Substitutions in a minibinder against an ATP synthase delta/epsilon subunit

The target was the ATP synthase F1 complex delta/epsilon subunit N-terminal domain-containing protein from a Bacillota bacterium.

Target sequence: MNNLFDVDIICDEKPTISFEATLINVKTSSGVRGIMANCDPVVAILIPSVIEIVKDNNRNKIRIGEGFLSFNKKATILVKDYEAI

Starting binder sequence: NNYKSLAQGIADGSTRFEAAAKKMIKFIKENGDPFGGDNLEGEIKAAEKMLKLFEKELKKLKKEKDPDEKEIAAQKAMIKLAKAFIAFLKAQ

Structure prediction before any mutation:
Amino acid sequence: MNNLFDVDIICDEKPTISFEATLINVKTSSGVRGIMANCDPVVAILIPSVIEIVKDNNRNKIRIGEGFLSFNKKATILVKDYEAI
Amino acid sequence: NNYKSLAQGIADGSTRFEAAAKKMIKFIKENGDPFGGDNLEGEIKAAEKMLKLFEKELKKLKKEKDPDEKEIAAQKAMIKLAKAFIAFLKAQ
């Protein structure tokens, strides 16, 4: 599916959790930003927030601490901590 | 919650984290664009705040009774990543 991409949330002290997504919403100091499969490669600093990982009508909400994002066809999120809510 | 979960060795979480941080540093140097390019000053301040927090945590890890070398290496990699981000943002 050309509209799907993988998302890994990687944490030092907790297991890596992974999703398939059509959209993720993340928060930087500049506000909430959306990433879809067709986005050009980007990097970002993530502030403590609740990120959303969307596939179809399913939304997974993950609370994160400070972190980093890279996207190039796949999203990799490195965080100090996470909690699925 | 509907998510896919990858099993990882509990003892090696720090190793996976360090490897991912090194890979992200390489990506930033080669290909990345900043997501908050219209607010670079704000992004730099956020990254600098994060760097200070990470350095404080490194000091704490080194002072523990039985310091964990893998946790320390992962924390050092996080610090290197924050520094790489700051350098990247300042170069924009």

All structures and effects on binding described here were computed, and none was measured.

The first trial changed the binder's glycine 13 to lysine and aspartate 38 to tyrosine. By the model's reckoning, this variant bound far more weakly than the parent sequence, meaning the best design so far. Both original residues had only grazed the target. Lys13 hydrogen-bonded to the backbone of target Glu13, and Tyr38 to target Arg33, but binder Lys4 and Ser14 lost their hydrogen bonds to target Ser18 and Asp12. The larger side chains may have bought their contacts by displacing others.

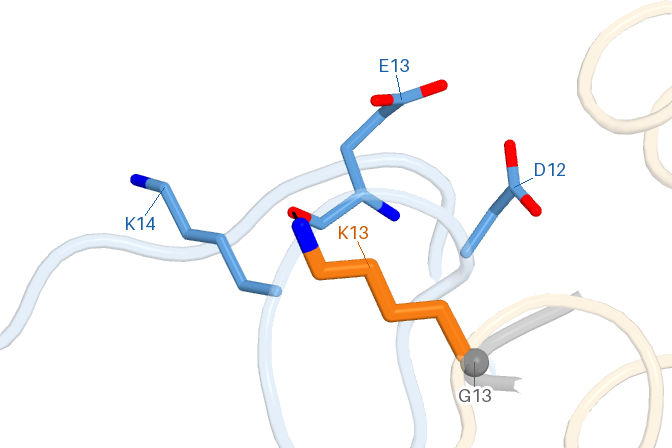
Glycine 13 to lysine beside target Asp12, Glu13 and Lys14, with the old side chain gray, the new one orange and target residues blue. Each close-up shows one of several predicted models, with close polar atoms joined by dashes; a bond that most other predictions lack is treated as absent in the text.

With glutamine 8 to asparagine, glutamine 75 to phenylalanine and leucine 81 to isoleucine in place, predicted binding was weaker than for the parent sequence. Position 8 made no lasting contact, and position 81 stayed against target Phe68. In helix 3, Gln75 had hydrogen-bonded to target Lys80, whereas Phe75 could only lie against it. Losing that polar partner was a plausible cost.

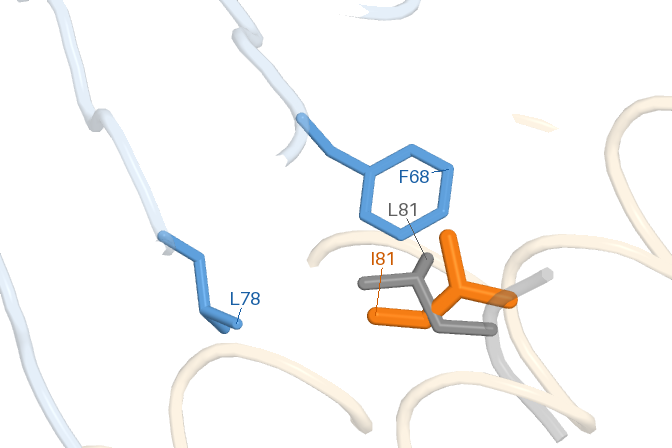
Leucine 81 to isoleucine near target Phe68 and Leu78.

The next trial combined serine 5 to threonine, alanine 20 to proline, methionine 24 to tryptophan and glutamate 57 to lysine. Predicted binding deteriorated sharply, and the binder could not be placed with confidence. In helix 1, Ala20 had rested on target Ile10 and Leu78, and Met24 had reached across target Phe68, Leu69, Ser70, Thr76 and Leu78. Proline disrupts helices and tryptophan needs much more room than methionine, so either could have spoiled this patch.

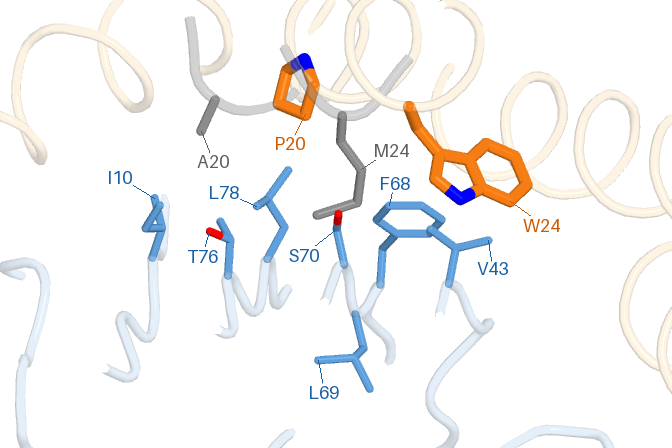
Methionine 24 to tryptophan and alanine 20 to proline near target Ile10, Phe68, Ser70 and Leu78.

When leucine 53 was changed to lysine, glutamine 75 to aspartate and phenylalanine 88 to leucine, predicted binding went up. Leu53 in helix 2 had hardly reached target Glu66, but Lys53 formed a salt bridge with it. Asp75 turned the hydrogen bond with target Lys80 into another salt bridge, while Leu88 gave up most of the contact with target Val43. Charge pairing probably outweighed the lost packing. This variant became the parent sequence.

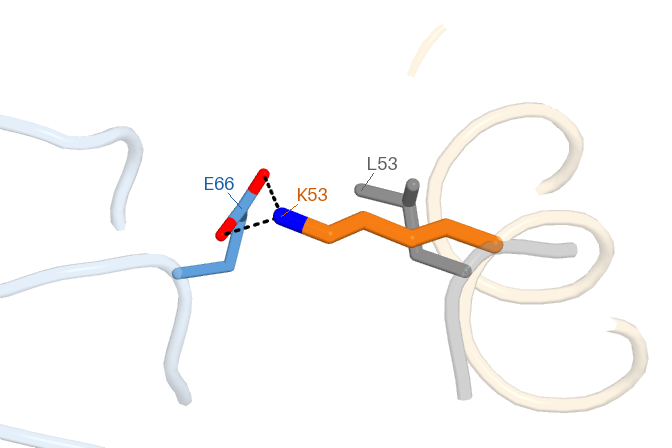
Leucine 53 to lysine beside target Glu66.

The model rated the variant with phenylalanine 35 to leucine and leucine 81 to phenylalanine a far weaker binder than the parent sequence. Phe35, in the loop after helix 1, had packed against target Arg33, Ile35, Val42 and Ala44. Leu35 touched only target Val43, and the backbone hydrogen bonds from binder positions 33 and 35 to that residue disappeared. Phe81 added contact with target Leu78, but either substitution might have pulled the loop away from the target strand.

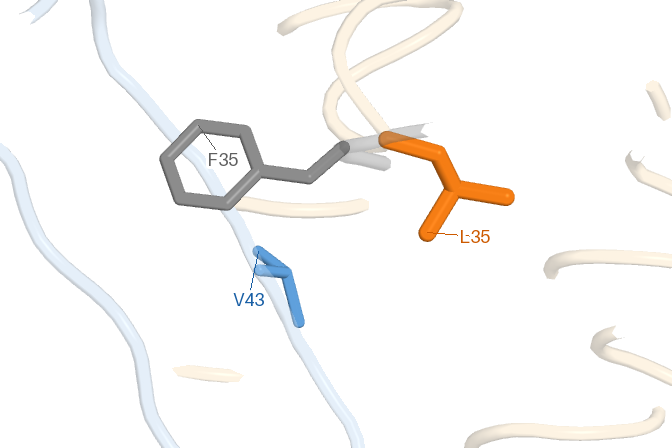
Phenylalanine 35 to leucine near target Val43, with the old binder laid onto the new pose.

With alanine 11 to serine, arginine 16 to lysine and glutamate 71 to alanine, predicted binding was about the same, and the parent sequence was retained. Position 11 remained out of steady contact. Lys16 lost arginine's hydrogen bond to target Thr16 but packed against it and target Ile10. Ala71 removed a negative charge near target Glu13, along with most of its contact there. Small gains and losses may have cancelled.

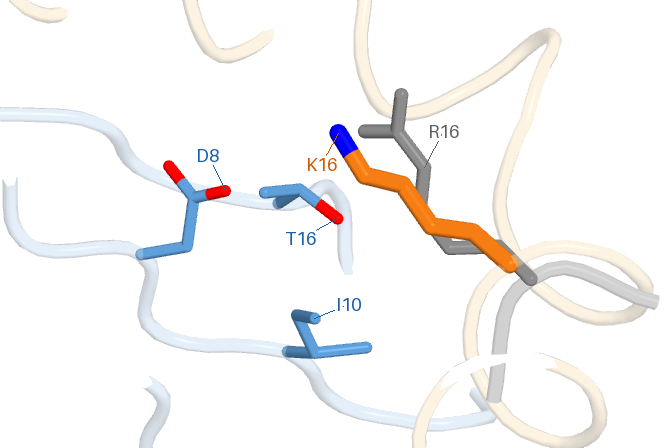
Arginine 16 to lysine near target Asp8, Ile10 and Thr16.

For tyrosine 3 to valine, phenylalanine 27 to asparagine and methionine 78 to phenylalanine, modelled binding declined. Val3 lost the tyrosine's contact with target Phe19. Phe27 in helix 1 had covered target Pro41, Val43, Ser70 and Asn72, whereas the small, polar Asn27 only brushed Ser70. Phe78 extended its packing to target Leu78 and Val79, apparently too little to replace the two lost rings.

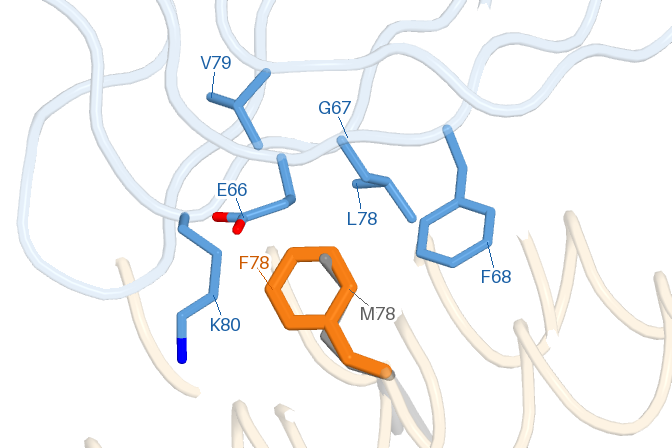
Methionine 78 to phenylalanine near target Phe68, Leu78, Val79 and Lys80.

Changing arginine 16 to serine, alanine 21 to methionine, aspartate 33 to tyrosine and glutamate 43 to arginine sent predicted binding far down. No reliable complex emerged. Binder Glu43 had hydrogen-bonded to target Ser29 and Ser30, and arginine, a donor of opposite charge, could not accept such bonds. Met21 also added bulk beside target Leu78, but the cause could not be isolated.

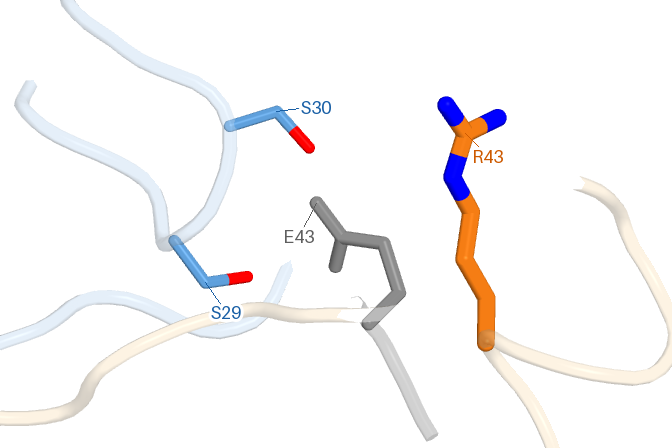
Glutamate 43 to arginine near target Ser29 and Ser30, with the variant laid onto the earlier design's pose.

According to the model, glycine 13 to alanine with phenylalanine 35 to aspartate gave a stronger binder than the parent sequence. Ala13 gained packing against target Glu13 with just a methyl group. Asp35 kept the backbone hydrogen bond to target Val43, hydrogen-bonded to target Thr28 and Ser30, and formed a salt bridge with target Arg33. A site that had held a ring thus offered polar partners that neither phenylalanine nor leucine could use, which likely contributed. Both substitutions were carried forward.

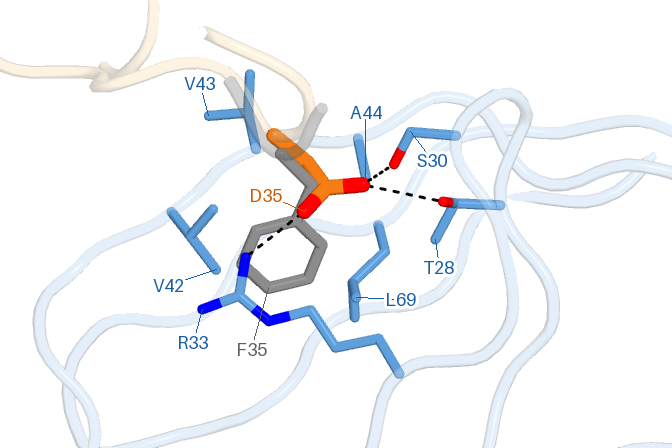
Phenylalanine 35 to aspartate among target Thr28, Ser30, Arg33, Val43 and Ala44.

Once tyrosine 3 to leucine, alanine 13 to leucine and phenylalanine 27 to tyrosine were in place, computed binding was weaker. Leu3 lost target Phe19, and Leu13 shifted from target Glu13 to Lys14. Tyr27 kept target Val43 but lost Pro41, Ser70 and Asn72, suggesting that even an added hydroxyl could unseat the ring.

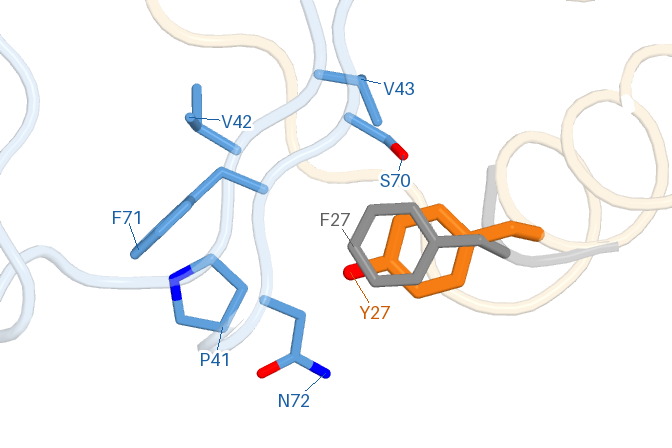
Phenylalanine 27 to tyrosine near target Pro41, Val43, Ser70 and Asn72.

For lysine 4 to leucine, aspartate 33 to leucine, glycine 36 to threonine and glutamate 43 to threonine, predicted binding was essentially unchanged, and the parent sequence stayed. Leu4 lost a salt bridge to target Asp6 and backbone pairing with target Ser18. Leu33 traded its backbone hydrogen bond to target Val43 for packing, Thr36 made only glancing contact, and Thr43 let go of target Ser29 and Ser30. The contacts did not explain why so much loss was tolerated.

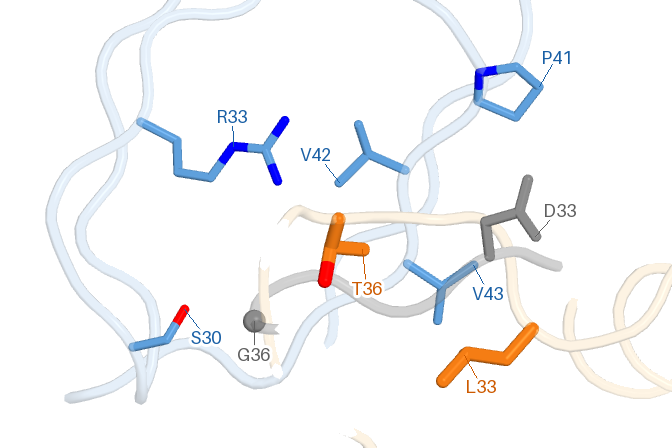
Aspartate 33 to leucine and glycine 36 to threonine near target Ser30, Arg33 and Val43.

When glutamate 43 became alanine, alanine 47 glycine, glutamate 71 leucine and aspartate 75 leucine, predicted binding fell steeply, leaving no trustworthy placement. Leu75 could not form the salt bridge to target Lys80, and glycine may have loosened helix 2 beside target Ile45. Removing the glutamates at binder positions 43 and 71 had been tolerated in earlier combinations, making them less likely causes.

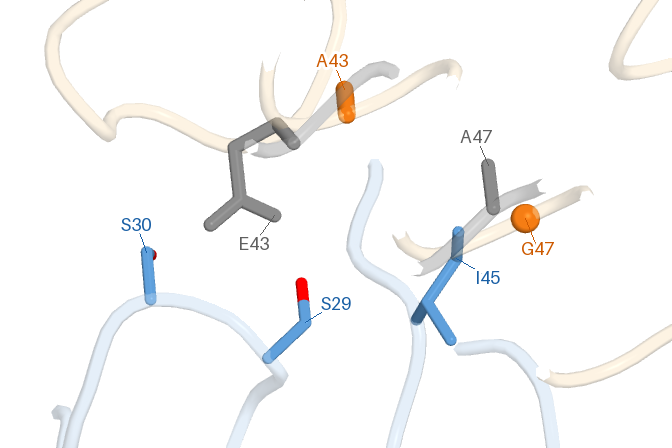
Glutamate 43 to alanine and alanine 47 to glycine near target Ser29, Ser30 and Ile45.

In the model's estimate, isoleucine 28 to phenylalanine with aspartate 33 to tyrosine made a weaker binder. Both rings packed against target Val43, but position 33 lost its backbone hydrogen bond there, and binder Asp35 lost its bonds to target Thr28 and Ser30. Since Leu33 had been tolerated without that backbone bond, crowding that displaced Asp35 seemed the better explanation.

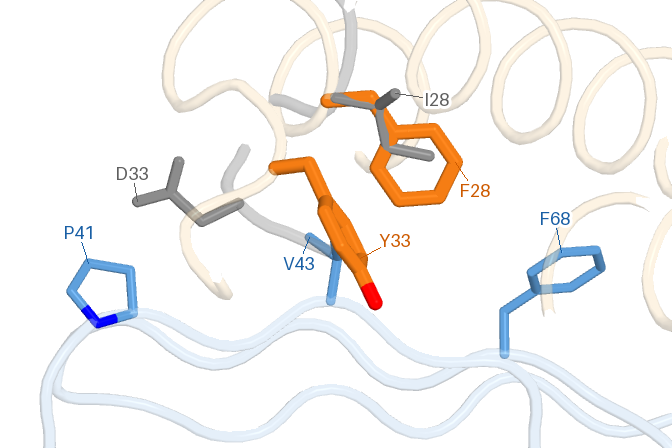
Aspartate 33 to tyrosine and isoleucine 28 to phenylalanine near target Pro41, Val43 and Phe68.

With phenylalanine 27 to leucine and phenylalanine 85 to aspartate, predicted binding was far weaker. Leu27 only skimmed target Ser70. Phe85 in helix 3 had spanned target Val43, Ala44, Ile45 and Phe68, of which Asp85 retained only Phe68. A charge against this nonpolar surface was probably costly, because it would shed water without gaining a partner.

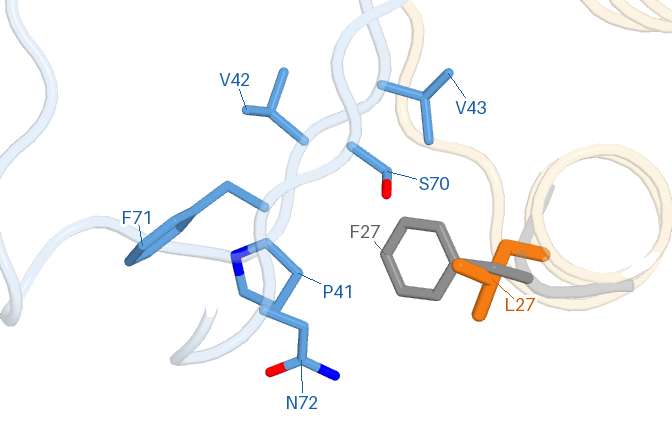
Phenylalanine 27 to leucine near target Pro41, Val43, Ser70 and Asn72.

Tyrosine 3 to glutamate, leucine 6 to phenylalanine, phenylalanine 17 to alanine and phenylalanine 27 to leucine together lowered predicted binding. Positions 3 and 6 lost target Phe19 and Ile17, respectively. Ala17 made a backbone hydrogen bond to target Asp12 but gave up the ring's packing on target Ile10, Cys11, Asp12 and Leu78. Leu27 this time kept target Val43, Ser70 and Asn72, hinting that Asp85 had driven much of the previous, larger decline.

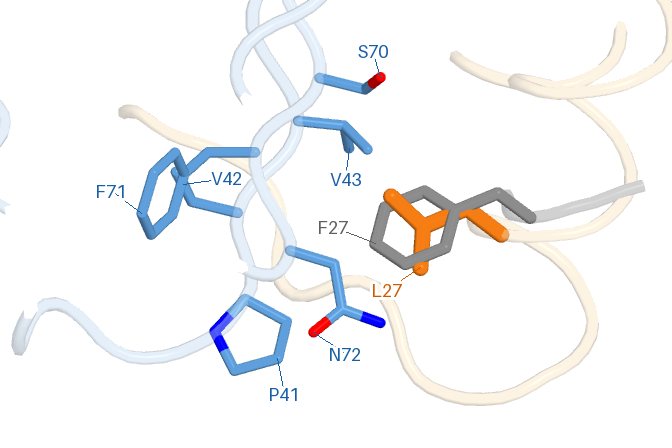
Phenylalanine 27 to leucine beside target Pro41, Val43, Ser70 and Asn72.

When alanine 7 was changed to glycine, glutamate 71 to lysine, alanine 74 to glycine and alanine 91 to serine, predicted binding rose. Gly7 kept backbone pairing with target Thr16, Gly74 lost most of its contact with target Asp12, and Ser91 made no steady contact. Lys71 packed against target Glu13, replacing a like charge with an opposite one. That was a plausible source of the gain, although no salt bridge appeared. This variant became the parent sequence.

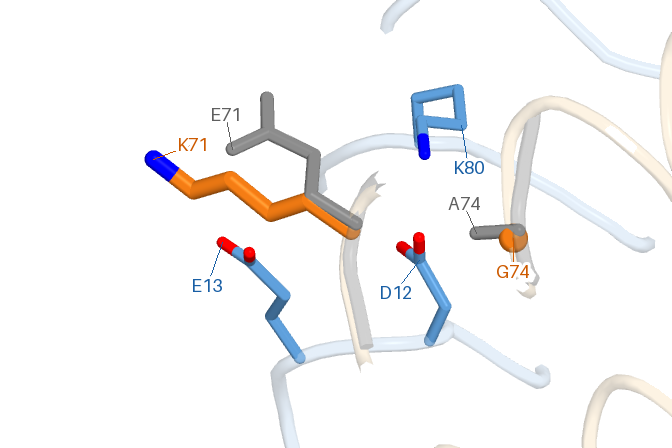
Glutamate 71 to lysine and alanine 74 to glycine near target Asp12, Glu13 and Lys80.

The model judged the variant with leucine 6 to tyrosine and leucine 81 to isoleucine about as good a binder as the parent sequence, which was kept. Tyr6 exchanged packing on target Ile17 for packing and a backbone hydrogen bond with target Thr16. Ile81 still met target Phe68, so both substitutions looked like even trades.

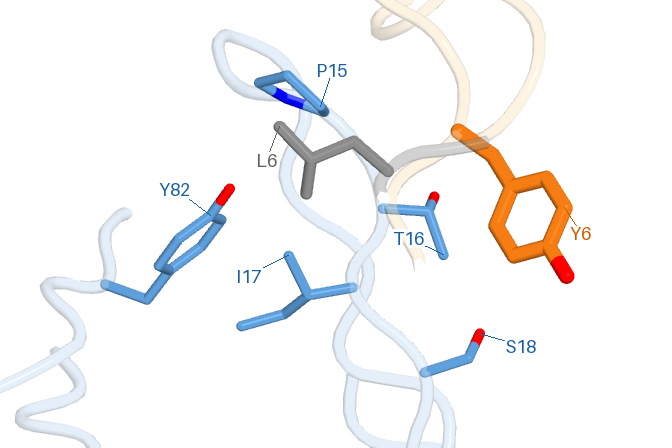
Leucine 6 to tyrosine near target Thr16, Ile17 and Ser18.

With phenylalanine 17 to tryptophan, aspartate 35 to glutamate, aspartate 68 to proline and leucine 81 to alanine, computed binding was much weaker. Glu35 kept the salt bridge to target Arg33 but lost the hydrogen bonds to target Thr28 and Ser30, perhaps because it was too long. Trp17 additionally reached target Val79, while binder Ala20 lost target Leu78. Pro68 removed a like charge near target Glu13, but binder Lys71 lost its contact there. Ala81 still touched target Phe68 with a smaller side chain. No single substitution could be blamed.

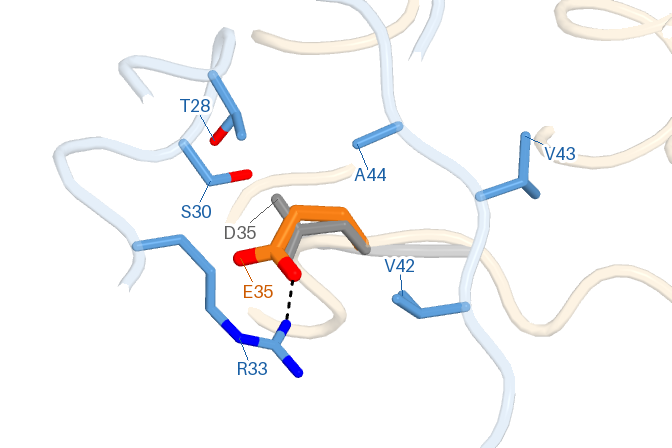
Aspartate 35 to glutamate among target Thr28, Ser30, Arg33 and Val43.

For methionine 50 to leucine and leucine 81 to isoleucine, predicted binding held about level, and the parent sequence was retained. Leu50 in helix 2 lost target Ile45 and Gly67 but kept Glu66 and Phe68, while Ile81 stayed on target Phe68. Covering that ring with nonpolar side chains seemed to matter more than their exact shapes.

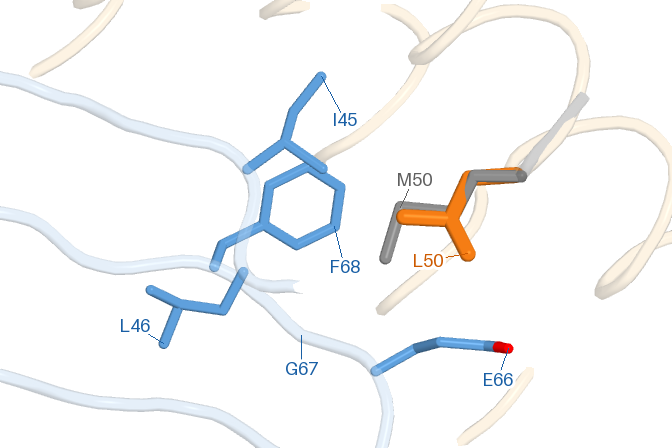
Methionine 50 to leucine near target Ile45, Glu66, Gly67 and Phe68.

The best design overall came from the sixteenth trial and was predicted to bind far better than the starting design, with a confidently modelled interface. It carried Gly7, Ala13, Asp35, Lys53, Lys71, Gly74, Asp75, Leu88 and Ser91.

Final binder sequence: NNYKSLGQGIADASTRFEAAAKKMIKFIKENGDPDGGDNLEGEIKAAEKMLKKFEKELKKLKKEKDPDEKKIAGDKAMIKLAKAFIALLKSQ

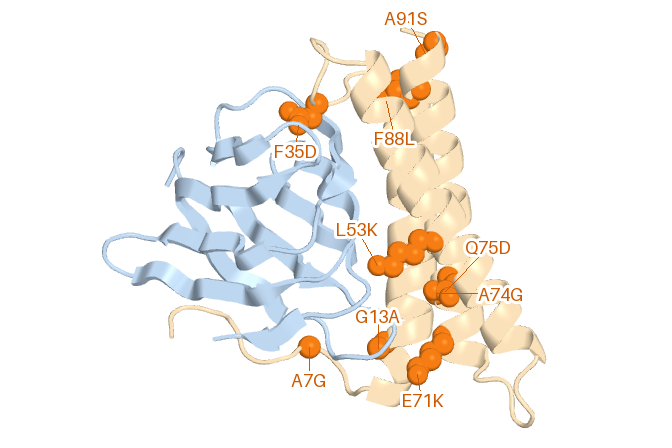
The final complex, with the target pale blue, the binder pale orange and side chains that differ from the start as orange spheres.

The predictions favored a nonpolar center over target Ile10, Val43, Ile45, Phe68 and Leu78. The binder supplied it through phenylalanines at 17, 27 and 85, a small Ala20, and aliphatic side chains at 24, 28, 50, 78 and 81, with some latitude at 50 and 81. Binder Tyr3 added contact with target Phe19.

Around that center, the predictions favored matched charges: binder Asp35 for target Arg33, Thr28 and Ser30, Lys53 for target Glu66, Asp75 for target Lys80, and Lys71 near target Glu13. They disfavored variants with a charge at binder position 85, proline in helix 1, extra bulk at 13, 24 or 28, a replacement for Phe27, or a nonpolar residue at 75. Because every trial combined substitutions, these preferences remained inferences about individual positions.